The target is a YkuS family protein from Proteinivoraceae: MRNIVAVEDGLTDVKQALENAGFKTVNLSQNVTNPVAVVVTGMDENFLGMQTVTNEVPVIDCRALTAEQVVEEVQRRIVH

The starting binder is a nanobody, numbered sequentially along its chain as the target is: EVQLVESGGGLVQAGGSLRLSCVASGIDISDDNLAWYRQPPGNERDWVATIYKENAHYADSVKGRFTVSRDNAKNTLYLQMNSLEPEDTATYYCWDYDNNIWGQGTLVTVSS

Here is the predicted structure of the unmutated complex.
Amino acid sequence: MRNIVAVEDGLTDVKQALENAGFKTVNLSQNVTNPVAVVVTGMDENFLGMQTVTNEVPVIDCRALTAEQVVEEVQRRIVH
Amino acid sequence: EVQLVESGGGLVQAGGSLRLSCVASGIDISDDNLAWYRQPPGNERDWVATIYKENAHYADSVKGRFTVSRDNAKNTLYLQMNSLEPEDTATYYCWDYDNNIWGQGTLVTVSS
Repeated sequence: MRNIVAVEDGLTDVKQALENAGFKTVNLSQNVTNPVAVVVTGMDENFLGMQTVTNEVPVIDCRALTAEQVVEEVQRRIVH
Repeated sequence: EVQLVESGGGLVQAGGSLRLSCVASGIDISDDNLAWYRQPPGNERDWVATIYKENAHYADSVKGRFTVSRDNAKNTLYLQMNSLEPEDTATYYCWDYDNNIWGQGTLVTVSS
């Protein structure tokens, strides 16, 4: 499956929910190119700097979302 | 040739129901991550529903009214749409995430 979501380290429930929905997940700390979405627990300058190749890739801040809501937001935000 | 072909669209009164079909040819979609999207007139394409294995997810605007399903024997994805509202008027597309293939769309018009 080529639909990879990059997820901030430590978001185990979010990763499991995304896998159950048919996405593959990788840790954001890995050197991932061309994910379909990025999930973080906040937007700081370090993450924004790492997003120079992500102008077309949705970035979801999951702080106010359940793992299931993150899955739905990823589905909603993916552009095709 | 690989393609997805939607059908089942048409004109329906508010409160009515329609069932959309998306038939795949040239590929087997049995294990694929599949979705329905819709594009209202003059607007961007919006996600409607996704199905992967037994797991289905829905946009808030259609929860409780729409049901996505698949029939692997017929290589077909379905969208059952109940309690239709004028806001559901759109061209509906099926999409295979795994193969990055879109159908050509089927128009649904819901009249008040």

All structures and outcomes here are computed predictions, and none has been tested by experiment.

## Round 1: Y97T

Binder Y97, in CDR3, hydrogen-bonds to target Q75 and packs against both that residue and I78. With Y97T in place, the binder is predicted to underperform the starting design, which remains the current lead. The variant has no reliable pose. Threonine keeps a hydroxyl, but is probably too short to cover the same surface.

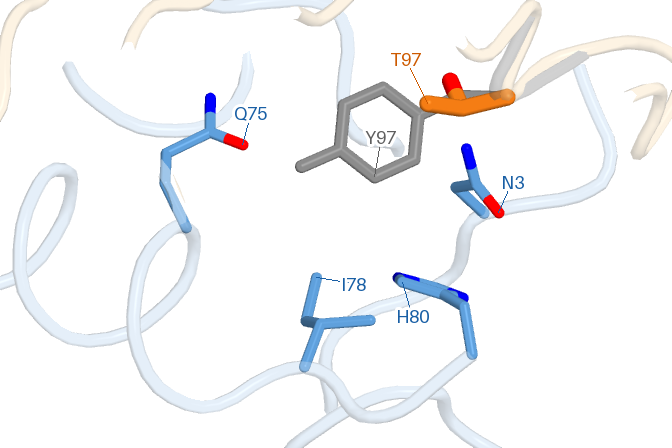
Y97T laid onto the earlier design's pose near target N3, Q75, I78 and H80, with the old side chain gray, the new one orange and target residues blue. Throughout, dashed lines are the polar contacts of just the one model drawn; the description keeps to bonds found in a majority of the models.

## Round 2: W95L

Binder W95, also in CDR3, rests against H80, the target's last residue. For mutant W95L, predicted binding is greatly enhanced, and it becomes the current lead.

L95 makes no lasting contact with the target, so its own contacts do not explain the gain. The smaller side chain may let CDR3 settle differently: in this design, binder D98 engages target M1, a contact not seen at the start.

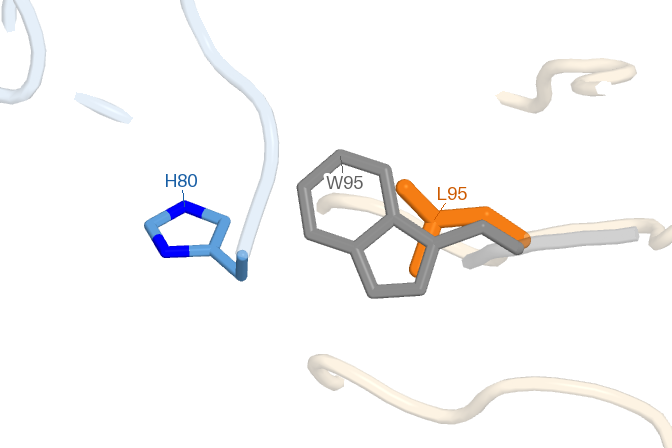
W95L beside target H80.

## Round 3: D98V

Binder D98, in CDR3, forms a backbone-to-backbone hydrogen bond with target M1 and packs against it. In the prediction, the D98V variant performs far worse than the current lead and is dropped. No convincing pose emerges. Valine has the same backbone groups, so the aspartate side chain presumably matters, perhaps by shaping the loop that presents them.

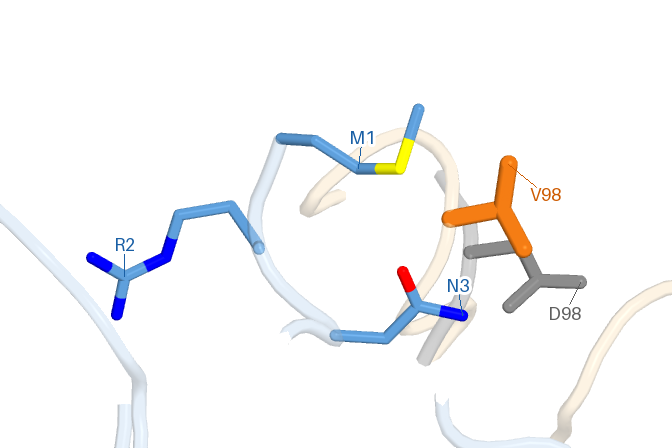
D98V near target M1, R2 and N3.

## Round 4: D98S

D98S puts a small polar residue at the same contact with target M1. Modeled binding suffers badly, and the current lead stands. S98 has no persistent contact with the target, which suggests that polarity alone cannot replace the carboxylate.

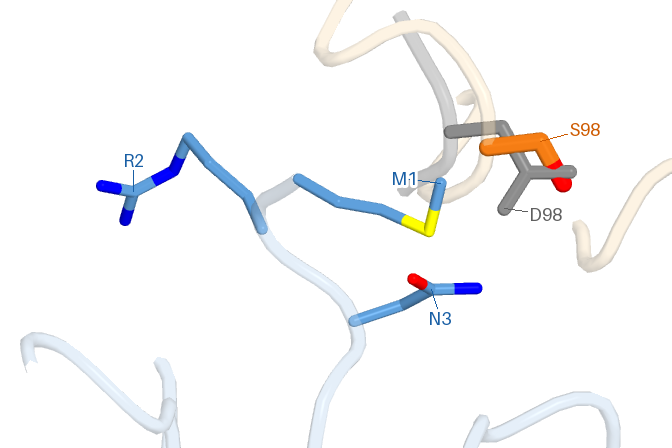
D98S with target M1, R2 and N3.

## Round 5: D98L

D98L replaces the binder aspartate lying against target M1 with a hydrophobic residue of similar shape. The substitution is predicted to impair binding severely and is not kept. The model cannot place the variant with confidence. Leucine might seem a natural partner for methionine, but apparently does not supply what aspartate does.

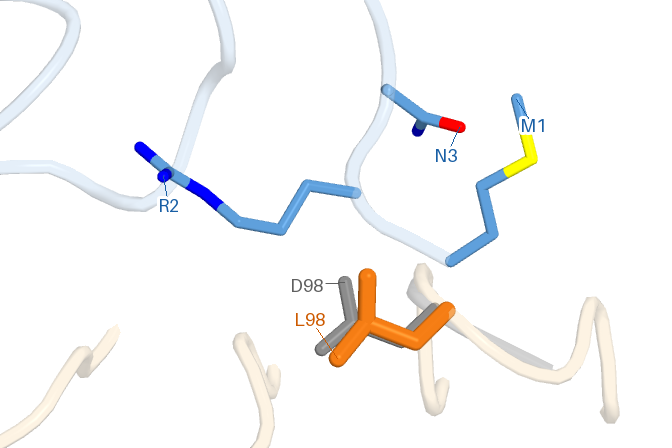
D98L laid onto the earlier design's pose near target M1, R2 and N3.

## Round 6: T50V/N100W

Binder T50, in CDR2, hydrogen-bonds to target Q75 and packs against it, while N100, in CDR3, has no regular partner on the target. With T50V/N100W in place, the binder is expected to fall far short of the current lead, so both substitutions are discarded.

The pose is uncertain. Valine removes the hydroxyl that bonded to target Q75, and tryptophan adds considerable bulk to CDR3. Either could be responsible.

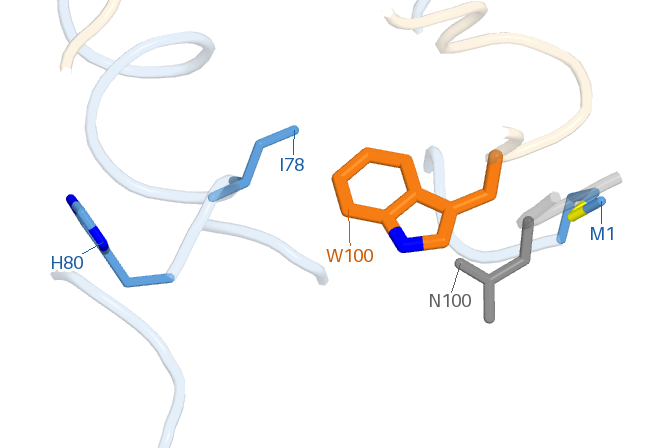
N100W near target M1, I78 and H80.

## Round 7: Y97P

In the current lead, binder Y97 hydrogen-bonds to target Q75 and lies against I78. For mutant Y97P, computed binding is greatly diminished, and tyrosine stays.

P97 only grazes target N3, and the neighboring backbone hydrogen bond between binder D98 and target M1 disappears. Proline restricts the backbone and lacks an amide hydrogen, so it may distort this stretch of CDR3 as well as giving up the tyrosine's contacts.

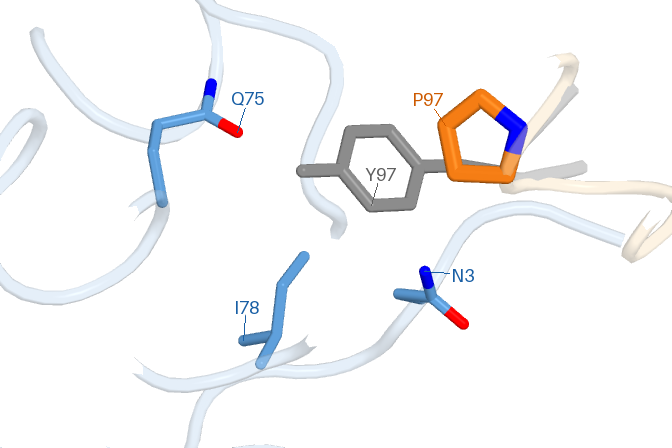
Y97P near target N3, Q75 and I78.

## Round 8: Y58H

Binder Y58, in CDR2, only brushes target E72. The Y58H variant is predicted to perform far worse than the current lead and is set aside. H58 makes the same marginal contact, so the interface offers no explanation. The tyrosine may support the nanobody's own structure.

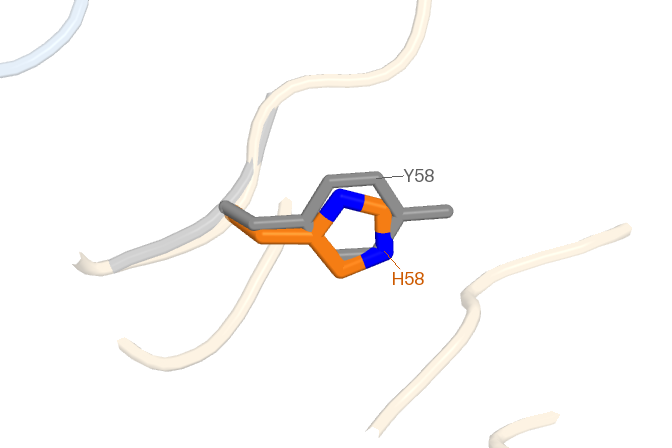
Y58H, with no target residue close enough to be drawn.

## Round 9: N33D

Binder N33, in CDR1, hydrogen-bonds to the backbone of target A21, at the end of a helix. With N33D, predicted binding suffers heavily, and the current lead is unchanged.

No dependable pose is found. Asparagine probably donates its hydrogen bond to the target's carbonyl oxygen. Aspartate cannot do that, and would bring a negative charge to the already electron-rich end of the helix.

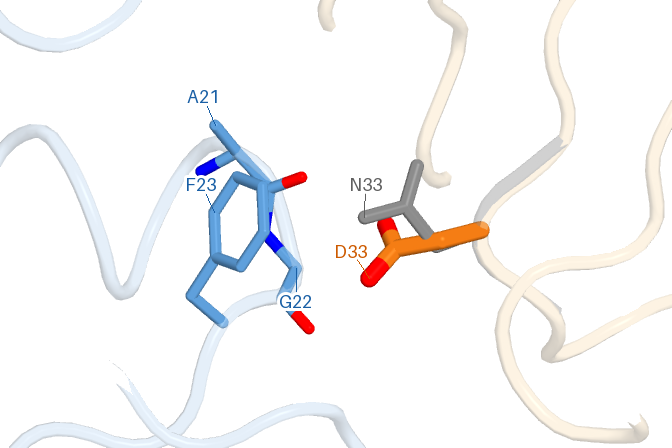
N33D laid onto the earlier design's pose near target A21, G22 and F23.

## Round 10: D98I

D98I places a branched hydrophobic side chain where the binder's backbone pairs with target M1. As modeled, it sharply impairs binding and is not carried forward. Like valine and leucine, isoleucine leaves the pose unresolved, so extra hydrophobic surface seems to be no help here.

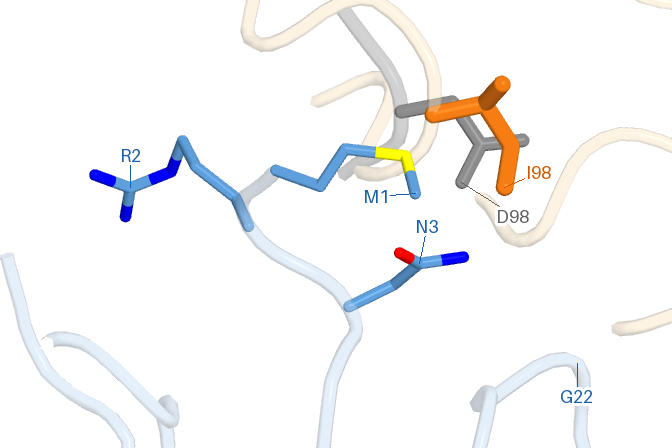
D98I near target M1, R2, N3 and G22.

## Round 11: D98A

D98A trims the binder side chain beside target M1 to a methyl group. With this substitution, the binder is predicted to underperform the current lead by a wide margin, and aspartate is retained. Again there is no trustworthy pose. Alanine is unlikely to clash, so the common problem appears to be the loss of aspartate itself.

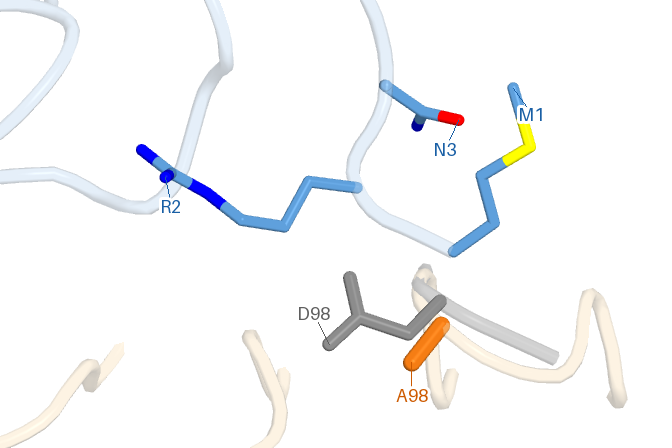
D98A laid onto the earlier design's pose near target M1, R2 and N3.

## Round 12: N33H

Binder N33 still has its hydrogen bond to the backbone of target A21. For mutant N33H, predicted binding is enhanced, and the substitution joins W95L in the current lead.

H33 keeps that bond, packs against target G22 and F23, and adds a hydrogen bond to target Q75. The imidazole can donate a hydrogen bond as asparagine does, while its flat ring and second nitrogen probably let it bridge the target's loop and the helix carrying Q75.

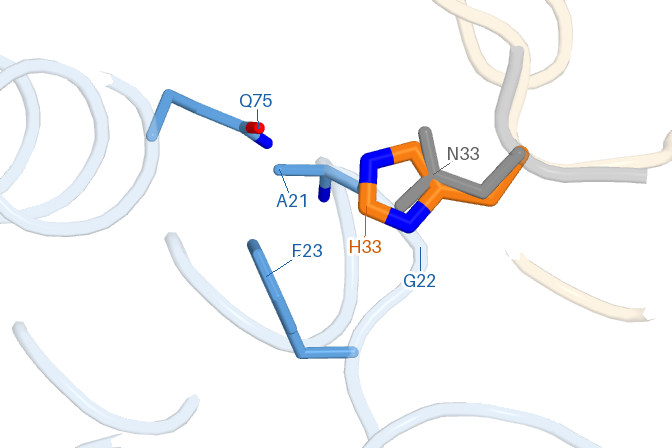
N33H among target A21, G22, F23 and Q75.

## Round 13: Y97T

Y97T is now made alongside H33, with binder Y97 still bonded to target Q75 and packed against I78. The variant performs far worse than the current lead in the prediction and is dropped. Its placement is unreliable, so the added bond from H33 to target Q75 apparently cannot compensate for threonine here.

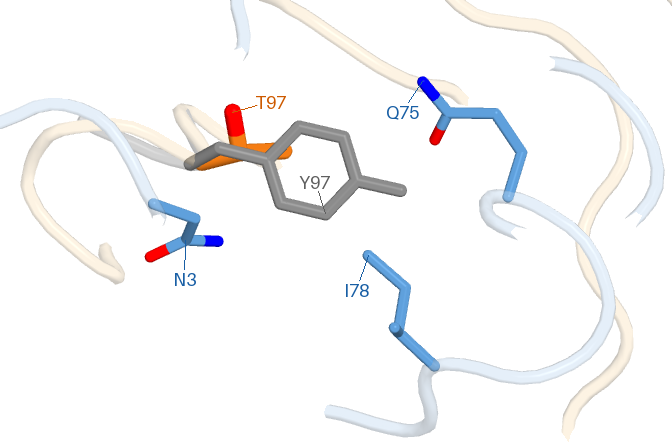
Y97T laid onto the earlier design's pose near target N3, Q75 and I78.

## Round 14: H57Y/Y97T

Binder H57, in CDR2, packs against target A21, V71 and E72 and hydrogen-bonds to E68. Binder Y97 contacts target Q75 and I78 as before. With H57Y/Y97T, computed binding suffers greatly, and neither substitution is kept.

Y57 lies against target A21, E68 and V71, but loses the hydrogen bond and the E72 contact. T97 just skims target M1 and N3. Since Y97T alone is already very damaging in the model, we cannot tell what H57Y contributes.

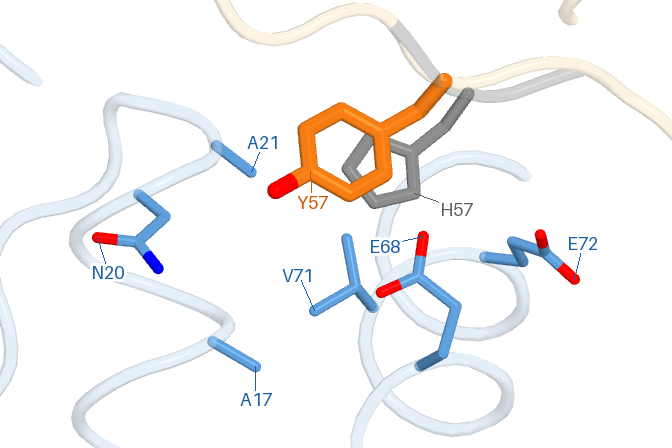
H57Y near target A17, N20, A21, E68, V71 and E72.

## Round 15: D98N

D98N keeps nearly the same shape at the binder's contact with target M1, but removes the charge. It is predicted to impair binding severely, and the current lead holds.

Even this conservative change yields no credible pose, which points to the carboxylate. It might stabilize CDR3 or be attracted to target R2 and the nearby amino terminus, although no salt bridge to them is seen.

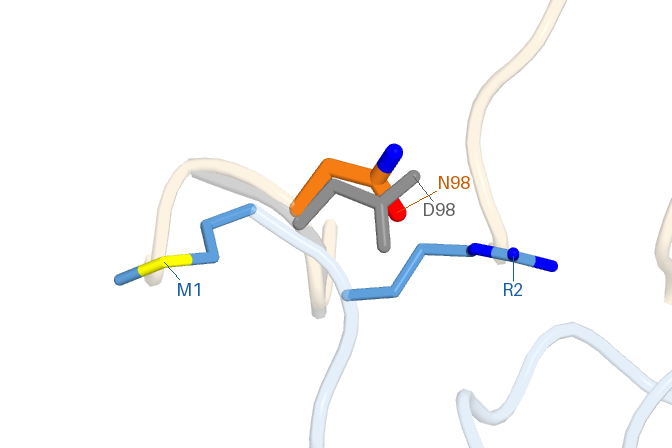
D98N laid onto the earlier design's pose near target M1 and R2.

## Round 16: T50S/Y97L

Binder T50 now only packs against target Q75, while Y97 hydrogen-bonds to Q75 and touches I78. With T50S/Y97L in place, the binder is predicted to outbind the current lead, and both substitutions are carried forward.

S50 restores a hydrogen bond to target Q75. L97 gives up the tyrosine's contacts and makes a backbone hydrogen bond to target N3, while binder Y52 loses its packing against target N20. Serine may orient its hydroxyl more freely, and leucine may suit the backbone pairing better than threonine or proline. Neither substitution is tested alone, so the gain belongs to the pair.

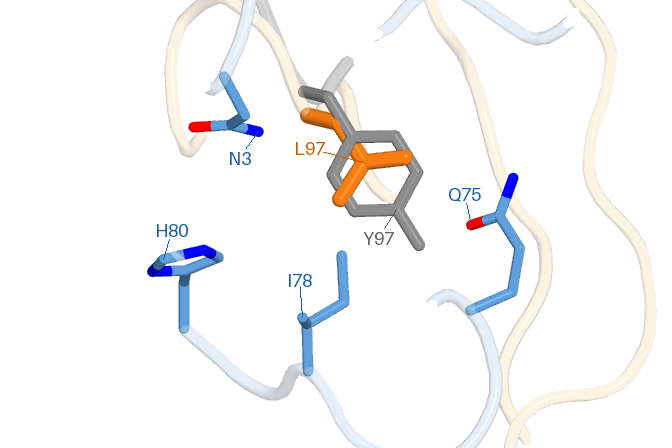
Y97L near target N3, Q75, I78 and H80.

## Round 17: D98L

Binder D98 now packs against target R2 as well as M1, and retains its backbone bond to M1. For mutant D98L, predicted binding is diminished, though less drastically than in round 5, and the current lead stays.

L98 still touches target M1, but both CDR3 backbone bonds, to target M1 and N3, are gone. Binder N55 also loses its packing on target N20. New contacts from binder Y52 to target N20 and binder N100 to target R2 apparently do not make up for this. The result supports the idea that aspartate holds the loop in register.

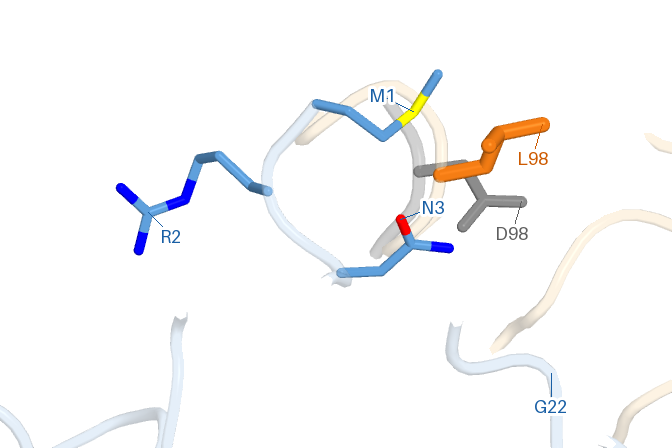
D98L near target M1, R2, N3 and G22.

## Round 18: S50T/Y52D

Binder S50 hydrogen-bonds to target Q75, and Y52, also in CDR2, covers target A21 and G22. The S50T/Y52D variant is predicted to perform far worse than the current lead and is discarded.

The model finds no secure pose. Threonine was tolerated at position 50 in earlier designs, so suspicion falls on exchanging an aromatic ring for a charge near the target's backbone carbonyls. The two effects are not separated, however.

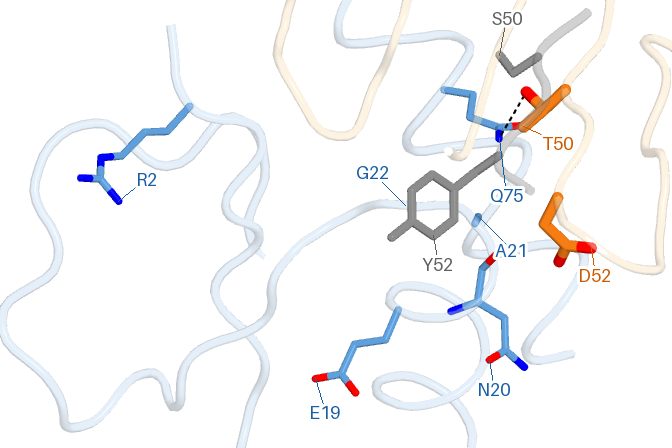
S50T/Y52D near target R2, E19, N20, A21, G22 and Q75.

## What the predictions favor

The best design carries N33H/T50S/W95L/Y97L. It has a confidently modeled interface and is predicted to bind far better than the starting nanobody.

Its sequence is: EVQLVESGGGLVQAGGSLRLSCVASGIDISDDHLAWYRQPPGNERDWVASIYKENAHYADSVKGRFTVSRDNAKNTLYLQMNSLEPEDTATYYCLDLDNNIWGQGTLVTVSS

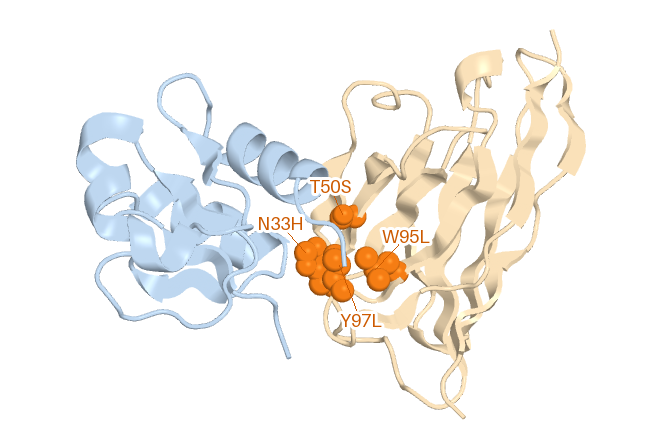
The final complex, with the target pale blue, the binder pale orange and side chains that differ from the start as orange spheres.

Around target Q75, the predictions favor hydrogen-bonding partners: binder H33 and S50 bond to this residue, and framework Y37 reaches its backbone. At target N20 to F23, they favor neutral donors and flat rings. Binder H33 and N55 bond to the backbone, while H33 and Y52 supply packing. Aspartate is disfavored at binder position 33, and possibly at 52.

Along the target helix from E68 to R76, binder H57 bonds to E68 and covers V71 and E72, framework W47 packs against E72, Q75 and R76, and K63 forms a salt bridge with E72. Binder D60 remains close to the like charge of target E72. None of these binder positions is varied alone, so their individual value is uncertain.

At target M1 to N3, the predictions favor backbone pairing with CDR3, through L97 (in combination with S50) and D98. Aspartate at binder position 98 outperforms every replacement tried, even asparagine, and leucine is preferred to tryptophan at 95. The models argue against threonine or proline at 97, histidine at 58 and the T50V/N100W pair. Positions 58 and 95 also suggest that a binder residue can matter greatly while hardly contacting the target.